# Tuning a helical minibinder against a CheB-type methylesterase domain

The surface that this binder covered was made largely of loops, edged by short stretches of helix. It offered aromatic and aliphatic side chains for packing, along with exposed backbone for hydrogen bonding. It belonged to the CheB-type methylesterase domain of the protein-glutamate methylesterase/protein-glutamine glutaminase from Alkalilimnicola ehrlichii. All structures and binding outcomes here were predicted, and none was measured.

Target sequence: PGALRLVVIGTSTGGPVALQRVMSRLPAGFPLPVLIIQHMPASFTPAFAERLNELCRIEVREAKNGDELRPGQALLAPGGRQAGVEERGGKLTVRIFDASSDQFYKPSVDIAFASAAKYCPGKALGVVLTGMGADGCEGAKLLKRTGAPIWSQDEATSVIYGMPAAVAKAGVTDRVLPLDQVGEELAKLR

Starting binder, 66 residues: LTRAEQLAAAKAELKRLEKAAKEDNKKTMALRGKMSKEGKEQQSKTEMEFFLAFTPVDLRIIELEQ

The predicted pose of the binder on its target:
């Protein structure tokens, strides 16, 4: 596969602390855009984005509809809505939209990963961290079908080894990593 | 309370929540593929309740650790 264009990180229970550990390791000038899908209520995502921005060397902010996914910037999907990747004029952008009534996870990792598979085939790294349930597993299968790499957090460092276990059991994980290595390995990306 | 004591209390609360969530996750893993539609919906609601409970505790830990 060619050079990566995007990192998409999905997580749930235990995710805020996990994300702080991962994201704080990324150097200033990190060469890839990051999209973060954290299961979290709408009331918490603005403050969480602000806190990550204070603790990290790259900019972190809550995504707004139409934002460009830019190198050296992380966008946090707003709680209560869905976030997907689109391509417009050769540029990757984020689309923020209302969940349908049959969608429990808002934002959903599956939806974000599926959109990345569609609009950034083979060139989006999917990362699945701690969380209950299996959101992200079906989207990870779609990413893998495009040749995309998939990383998952290991059991020992997961608060809840649900979401990363589902991805690993599905046979689509390329690397199983302890939490502290996720940030270190991301920081090595060109 | 000092910052260190506040952090220890938040981590203790997180451990209590973690224990409950791990017990529920163990049950869910044992039933994967065997749940009715209604059972899957209840599982999703329970998962939501856990990340709602964890979120403020996680954010407090982040604040206290700087």
């Amino acid at each position: 596969p060619g050079a990566l264009r995007l990192v998409v990180i999905g997580t749930s229970t235990g995710g805020p602390v996990a994300l702080q550990r991962v994201m704080s390791r990324l150097p200033a000038g990190f060469p890839l855009p990051v999209l973060i899908i954290q299961h979290m209520p709408a009331s918490f995502t603005p403050a969480f984005a602000e806190r990550l921005n204070e603790l990290c060397r790259i900019e972190v902010r809550e995504a707004k509809n139409g934002d460009e996914l830019r190198p050296g910037q992380a966008l946090l999907a707003p709680g209560g809505r869905q976030a997907g990747v689109e391509e417009r004029g050769g540029k990757l952008t984020v689309r923020i939209f209302d969940a349908s009534s049959d969608q429990f996870y808002k934002p959903s990792v599956d939806i974000a990963f599926a959109s990345a598979a569609k609009y950034c085939p083979g060139k989006a790294l999917g990362v699945v961290l701690t969380g209950m349930g299996a959101d992200g597993c079906e989207g990870a299968k779609l990413l893998k079908r495009t040749g995309a790499p998939i990383w998952s957090q290991d059991e020992a460092t997961s608060v809840i080894y649900g979401m990363p276990a589902a991805v690993a059991k599905a046979g689509v994980t390329d690397r199983v990593l302890p939490l502290d290595q996720v940030g270190e390995e991301l920081a090595k990306l060109r | 309370l000092t910052r260190a004591e506040q952090l220890a209390a938040a981590k203790a609360e997180l451990k209590r929540l973690e224990k409950a969530a791990k017990e529920d996750n163990k049950k869910t893993m044992a039933l994967r593929g065997k749940m009715s539609k209604e059972g899957k919906e209840q599982q999703s609601k329970t998962e939501m309740e856990f990340f709602l409970a964890f979120t403020p505790v996680d954010l407090r830990i982040i604040e206290l650790e700087q």

The binder's first helix lay against target Met132, Val159 and Ile160. Its second ran from target Phe104 and Tyr105, past Met40 and Phe44, to Val17 and Arg51. Each candidate was made by mutating the best design so far.

## Candidate 1

Histidine in place of Lys37 left predicted binding about the same. Neither side chain, on the second helix, kept a steady hold on the target, so the starting design was retained.

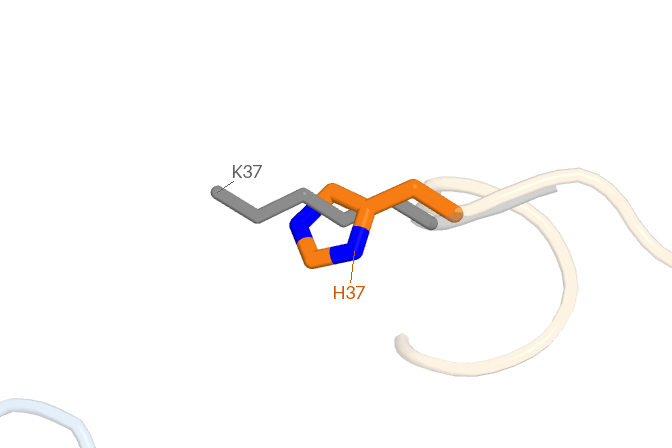
Histidine (orange) in place of Lys37 (gray), with no target residue (blue in other close-ups) near enough to draw. Throughout, dashed lines are the polar contacts of just the one model drawn; the text goes by what most predictions agree on, which may be fewer bonds.

## Candidate 2

The computed effect of glutamine in place of Glu63 was neutral. Near the binder's end, the glutamate had rested against target Arg51, which the glutamine only grazed. That contact apparently mattered little.

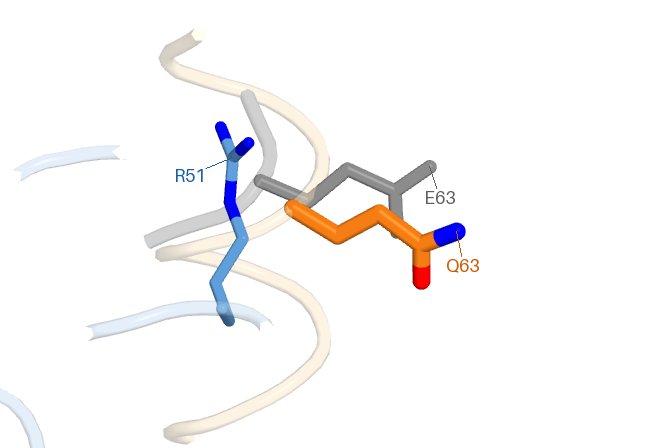
Glutamine in place of Glu63, beside target Arg51.

## Candidate 3

With glutamine in place of Phe51, predicted affinity was maintained. Midway along the second helix, the ring had met target His39 and Met40. Glutamine still touched His39 and hydrogen-bonded to the target backbone there and at Thr13, perhaps offsetting packing lost elsewhere.

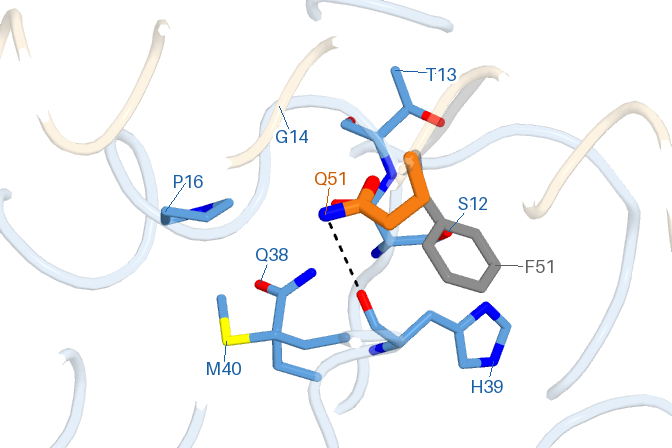
Glutamine in place of Phe51, near target Thr13, His39 and Met40.

## Candidate 4

The candidate with glutamate in place of Asp58 was expected to bind about as well as the starting design. The longer acid hydrogen-bonded to the backbone of target Gly14 and kept Pro16 but left Val17, seemingly an even trade.

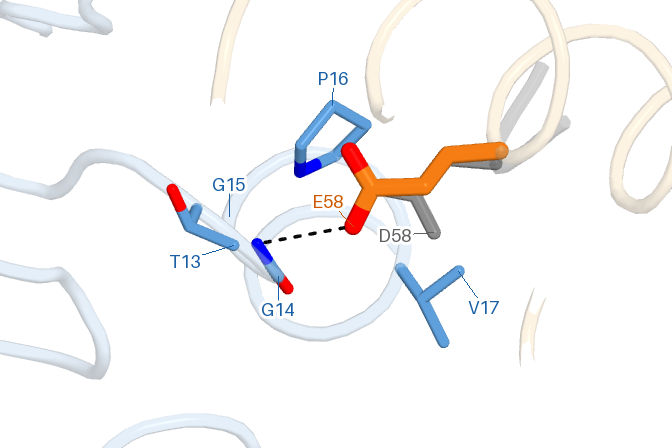
Glutamate in place of Asp58, near target Gly14, Pro16 and Val17.

## Candidate 5

Introduced together, tryptophan in place of Thr55 and phenylalanine in place of Ile61 were a large setback for predicted binding. The threonine had sat against target Met40 and Phe44, while the isoleucine only brushed Val17. The mutant could not be placed reliably. Crowding by tryptophan was plausible, but neither mutation was tested alone.

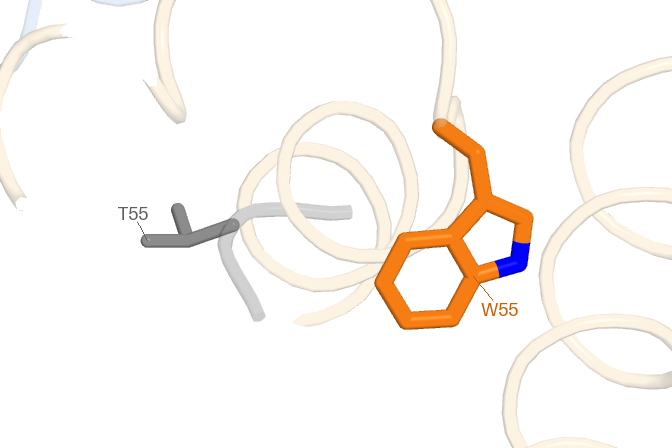
Tryptophan in place of Thr55, with the old binder overlaid on the new pose and no target residue near enough to draw.

## Candidate 6

With arginine in place of Lys22, phenylalanine in place of Met48 and glycine in place of Pro56, affinity was estimated to be far lower. The original residues had touched target Ile160, Phe104 (faintly) and Phe44, respectively. No dependable binding arrangement emerged, so contacts could not identify the cause.

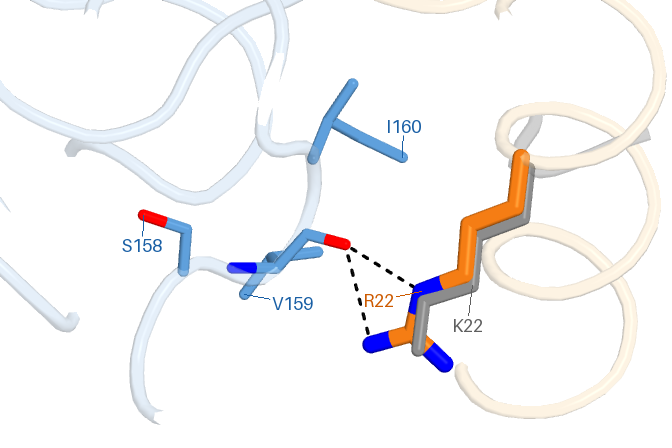
Arginine in place of Lys22, with target Ser158, Val159 and Ile160.

## Candidate 7

Histidine in place of Lys37 and valine in place of Ser44 made predicted binding far better. The serine had touched target Phe104, whereas valine met both Phe104 and Tyr105. The binder shifted, bringing its His37 against target Asp102 and Phe104, and its Ala21 and Asn25 against target Met132. Asn25 also hydrogen-bonded to the backbone of target Gly133.

Histidine alone had been neutral, which pointed to valine or to the pairing. A small nonpolar side chain probably suited these aromatic rings better than a hydroxyl did. Both mutations were carried forward.

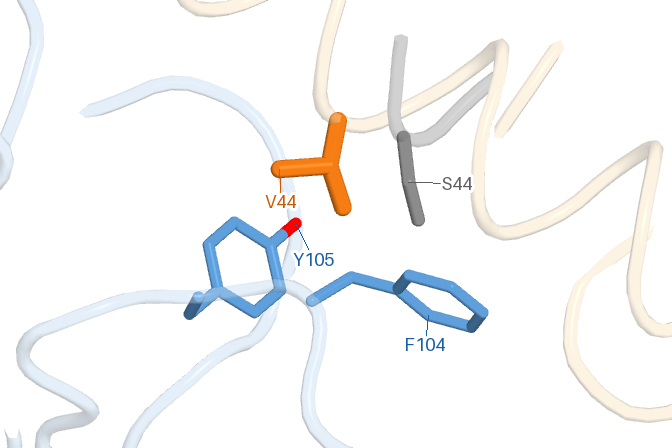
Valine in place of Ser44, beside target Phe104 and Tyr105.

## Candidate 8

The modelled effect of arginine in place of Glu18 was a slight improvement. On the first helix, glutamate had scarcely reached target Val159 and Ile160. Arginine lay against Val159 and hydrogen-bonded to the target backbone at Ser158 and Val159. Its length and ability to donate hydrogen bonds probably helped, and it was kept.

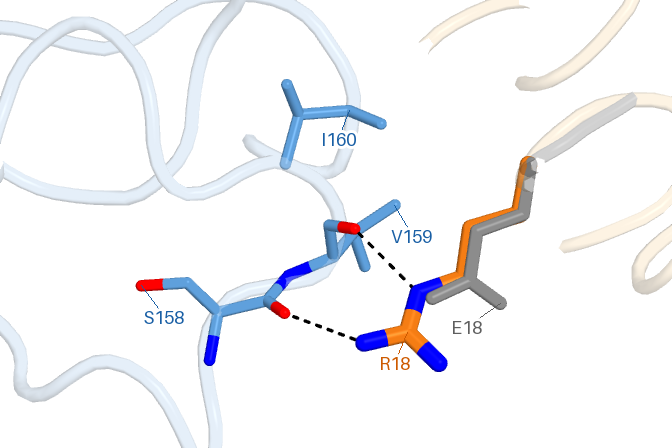
Arginine in place of Glu18, beside target Ser158, Val159 and Ile160.

## Candidate 9

With threonine in place of Lys22, phenylalanine in place of Asp24 and isoleucine in place of Phe54, predicted affinity improved. Position 22 remained marginal. Phe24 gave target Met132 a nonpolar neighbor instead of a charged one, while Ile54 kept target Thr13 and released Val159. This comparison could not divide the credit, and all three mutations were carried forward.

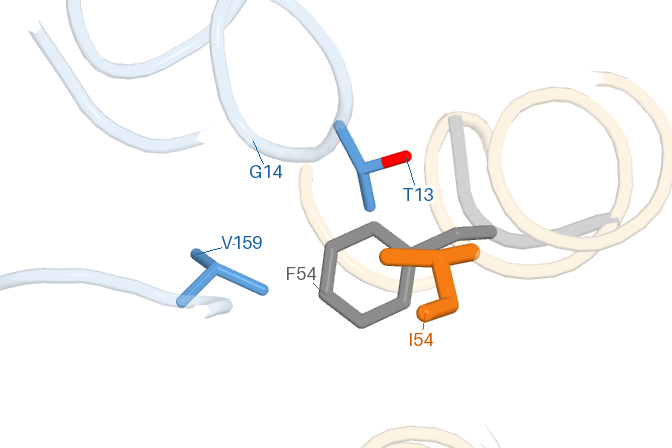
Isoleucine in place of Phe54, near target Thr13, Gly14 and Val159.

## Candidate 10

The candidate with tryptophan in place of Phe51 was expected to bind about as well as the best design so far. The larger ring kept target Ser12, Pro16 and Met40, added Thr13, Pro41 and Phe44, and hydrogen-bonded to the His39 backbone. More contact brought no clear benefit, and phenylalanine stayed.

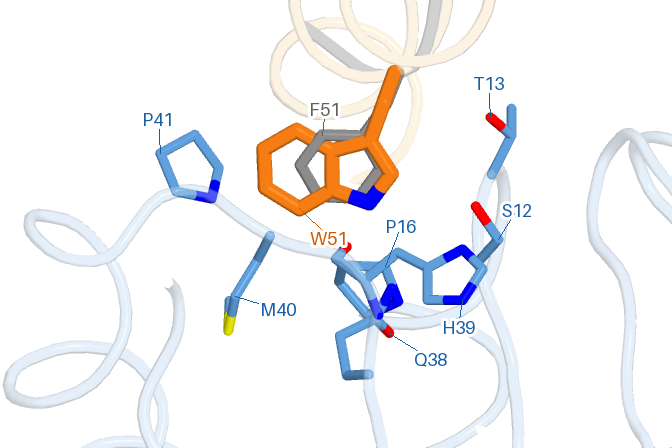
Tryptophan in place of Phe51, near target Ser12, Pro16, His39 and Met40.

## Candidate 11

In the binder's connecting loop, tyrosine in place of Arg32 was neutral for predicted binding. Arginine had touched target Ala134 and formed a salt bridge with Glu138, which tyrosine hardly reached. The bridge seemed dispensable, as surface ion pairs often are.

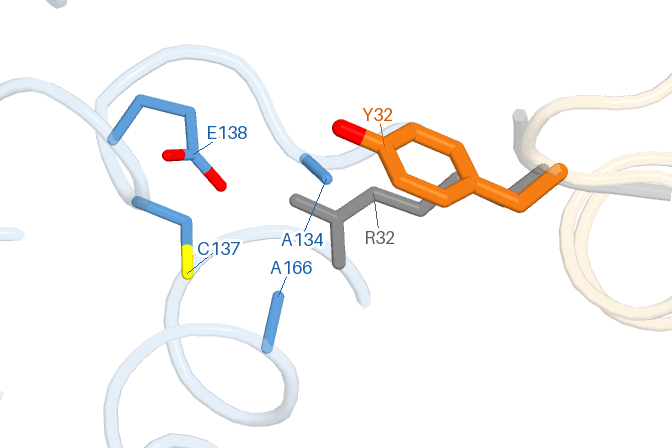
Tyrosine in place of Arg32, near target Ala134 and Glu138.

## Candidate 12

With valine in place of Lys40, estimated affinity was close to that of the best design so far. Both leaned on target Phe104, suggesting that lysine's hydrocarbon stem already supplied enough nonpolar surface.

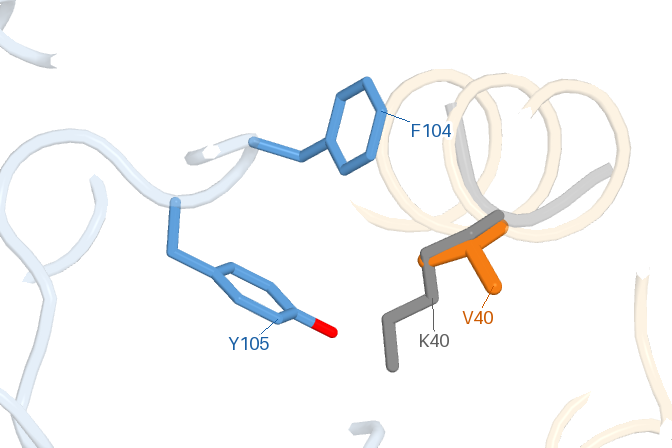
Valine in place of Lys40, beside target Phe104 and Tyr105.

## Candidate 13

Phenylalanine in place of Ile54 made predicted binding worse. The ring kept target Thr13 and regained Val159, while binder Arg18 lost its packing against Val159 and its hydrogen bond to target Ser158. The two side chains may have competed for space, although they had coexisted in candidate 8. This reversal isolated a contribution from isoleucine, which stayed.

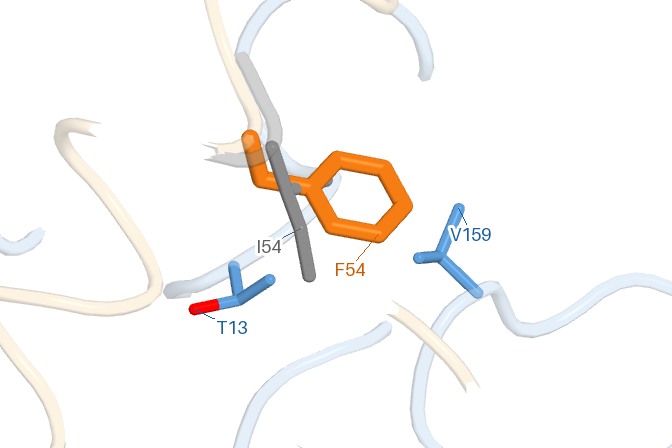
Phenylalanine in place of Ile54, beside target Thr13 and Val159.

## Candidate 14

The computed effect of valine in place of Met48 was neutral. Methionine had reached target Met40 and Pro41, whereas the shorter valine only skimmed Pro41. Binder Phe51 picked up that proline, possibly compensating.

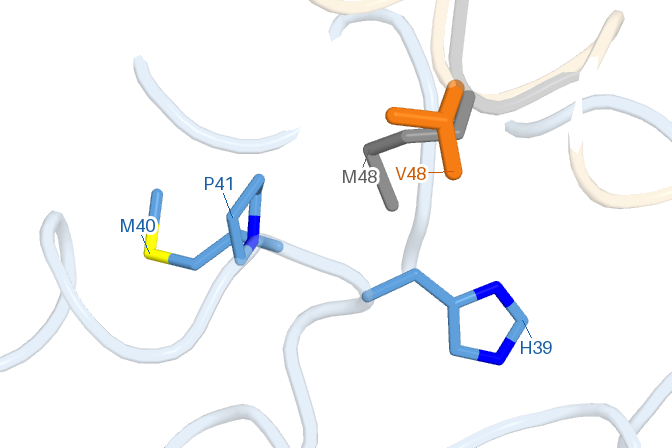
Valine in place of Met48, near target His39, Met40 and Pro41.

## Candidate 15

With leucine in place of Arg18, tryptophan in place of Asn25 and tyrosine in place of Asp58, predicted affinity worsened greatly. Leucine kept target Ile160 but lost the backbone hydrogen bonds to Ser158 and Val159. Tryptophan spread across target Met132, Tyr161 and Gly162 but lost the bond to Gly133, and tyrosine extended from target Val17 to Gly14 and Val159.

Binder Ala21 also came away from target Met132 and Ile160. Lost hydrogen bonds and added bulk may have unseated the first helix, but no single mutation could be blamed.

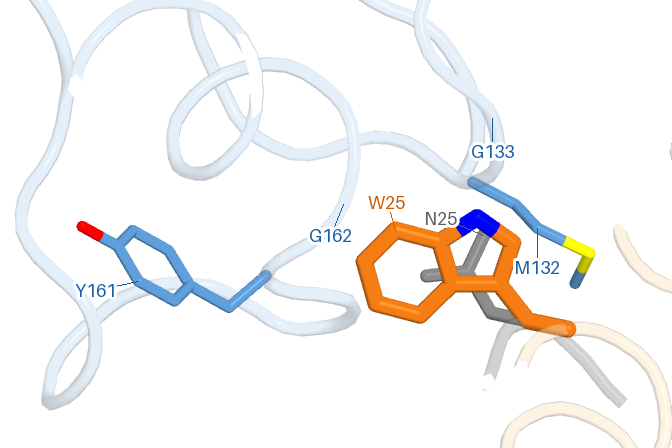
Tryptophan in place of Asn25, near target Met132, Gly133, Tyr161 and Gly162.

## Candidate 16

The candidate with methionine in place of Thr55 was expected to match the best design so far. Methionine kept target Pro16 and added Phe44, so a longer, flexible chain seemed to fit without offering an advantage.

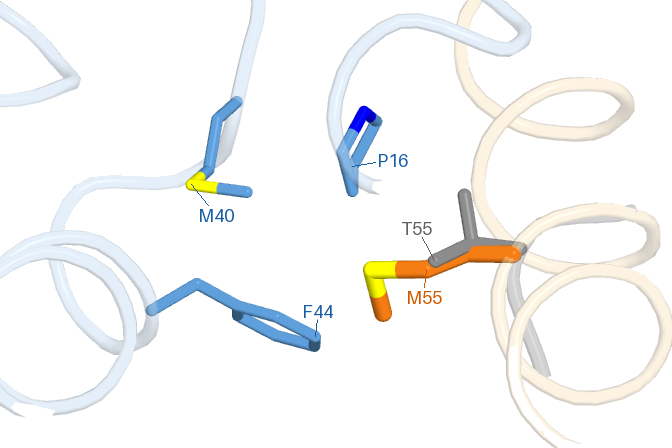
Methionine in place of Thr55, near target Pro16, Met40 and Phe44.

## Candidate 17

Phenylalanine in place of Lys40 was a neutral change for modelled binding. The ring retained target Phe104 and added Tyr105. Together with the valine result, this suggested a permissive position.

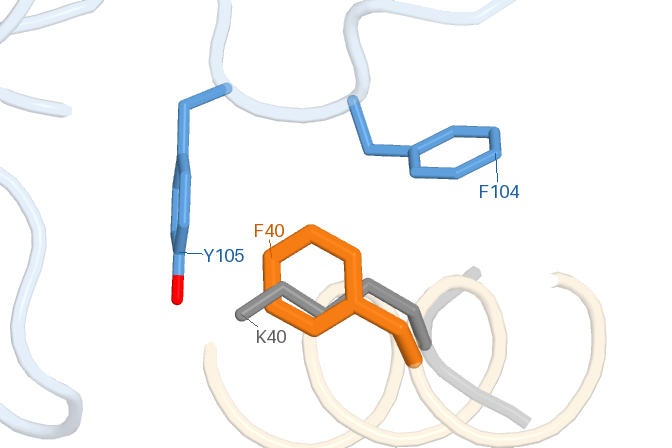
Phenylalanine in place of Lys40, beside target Phe104 and Tyr105.

## Candidate 18

With lysine in place of Arg32, arginine in place of Lys40 and phenylalanine in place of Leu59, estimated affinity was little changed. Lys32 lost the salt bridge to target Glu138, Arg40 stayed on target Phe104, and Phe59 reached beyond target Val17 to Pro16, Gln20 and Arg51. The effects may have been small or may have cancelled, and none of these mutations was kept.

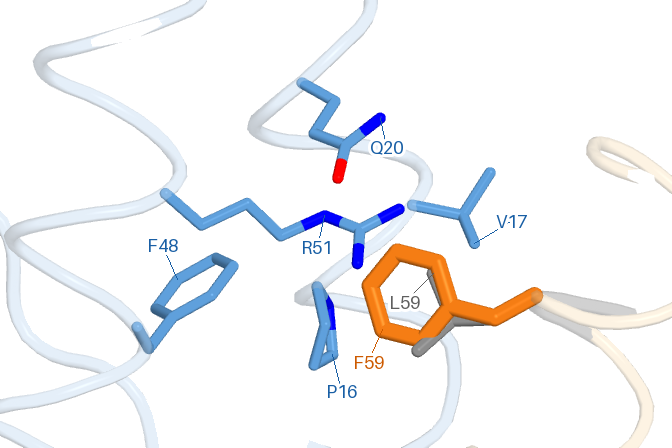
Phenylalanine in place of Leu59, near target Pro16, Val17, Gln20 and Arg51.

## What this target wants from a binder

The best design overall was candidate 9, predicted to bind far better than the start. It carried Arg18, Thr22, Phe24, His37, Val44 and Ile54.

Final sequence: LTRAEQLAAAKAELKRLRKAATEFNKKTMALRGKMSHEGKEQQVKTEMEFFLAITPVDLRIIELEQ

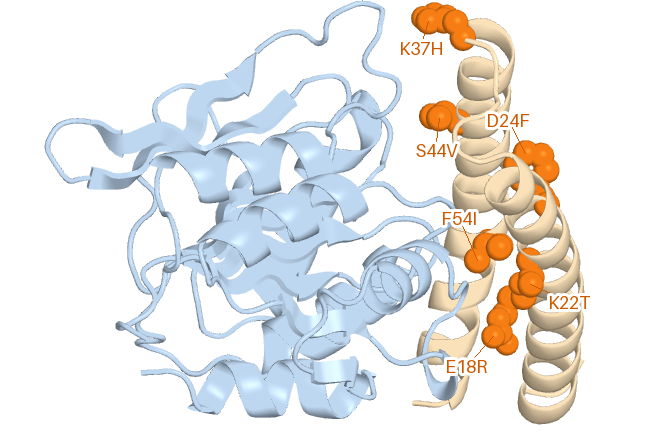
The final complex, with the target pale blue, the binder pale orange and side chains that differ from the start as orange spheres.

On the binder's first helix, the predictions favored hydrogen bonds to the target's loop backbone. Arginine at position 18 reached target Ser158 and Val159 for a slight gain, and the retained Asn25 bonded to target Gly133. Binder Ala21, Phe24 and Phe50 gave target Met132 nonpolar company, though their separate contributions were untested.

On the second helix, the predictions favored modest, branched nonpolar side chains: valine at 44, accompanied by His37, at the target's Phe104 and Tyr105 patch, and isoleucine over phenylalanine at 54, beside target Thr13. Binder Glu47 hydrogen-bonded to target Tyr105, while binder Phe51 covered target Ser12, Pro16 and Met40.

Binder positions 32, 40, 48 and 51 tolerated the single substitutions tried, and extra contacts alone did not ensure a predicted gain. The combinations to avoid, which gave the largest predicted losses, all introduced bulky aromatics alongside other mutations, and one also removed the first helix's hydrogen bonds to the target backbone.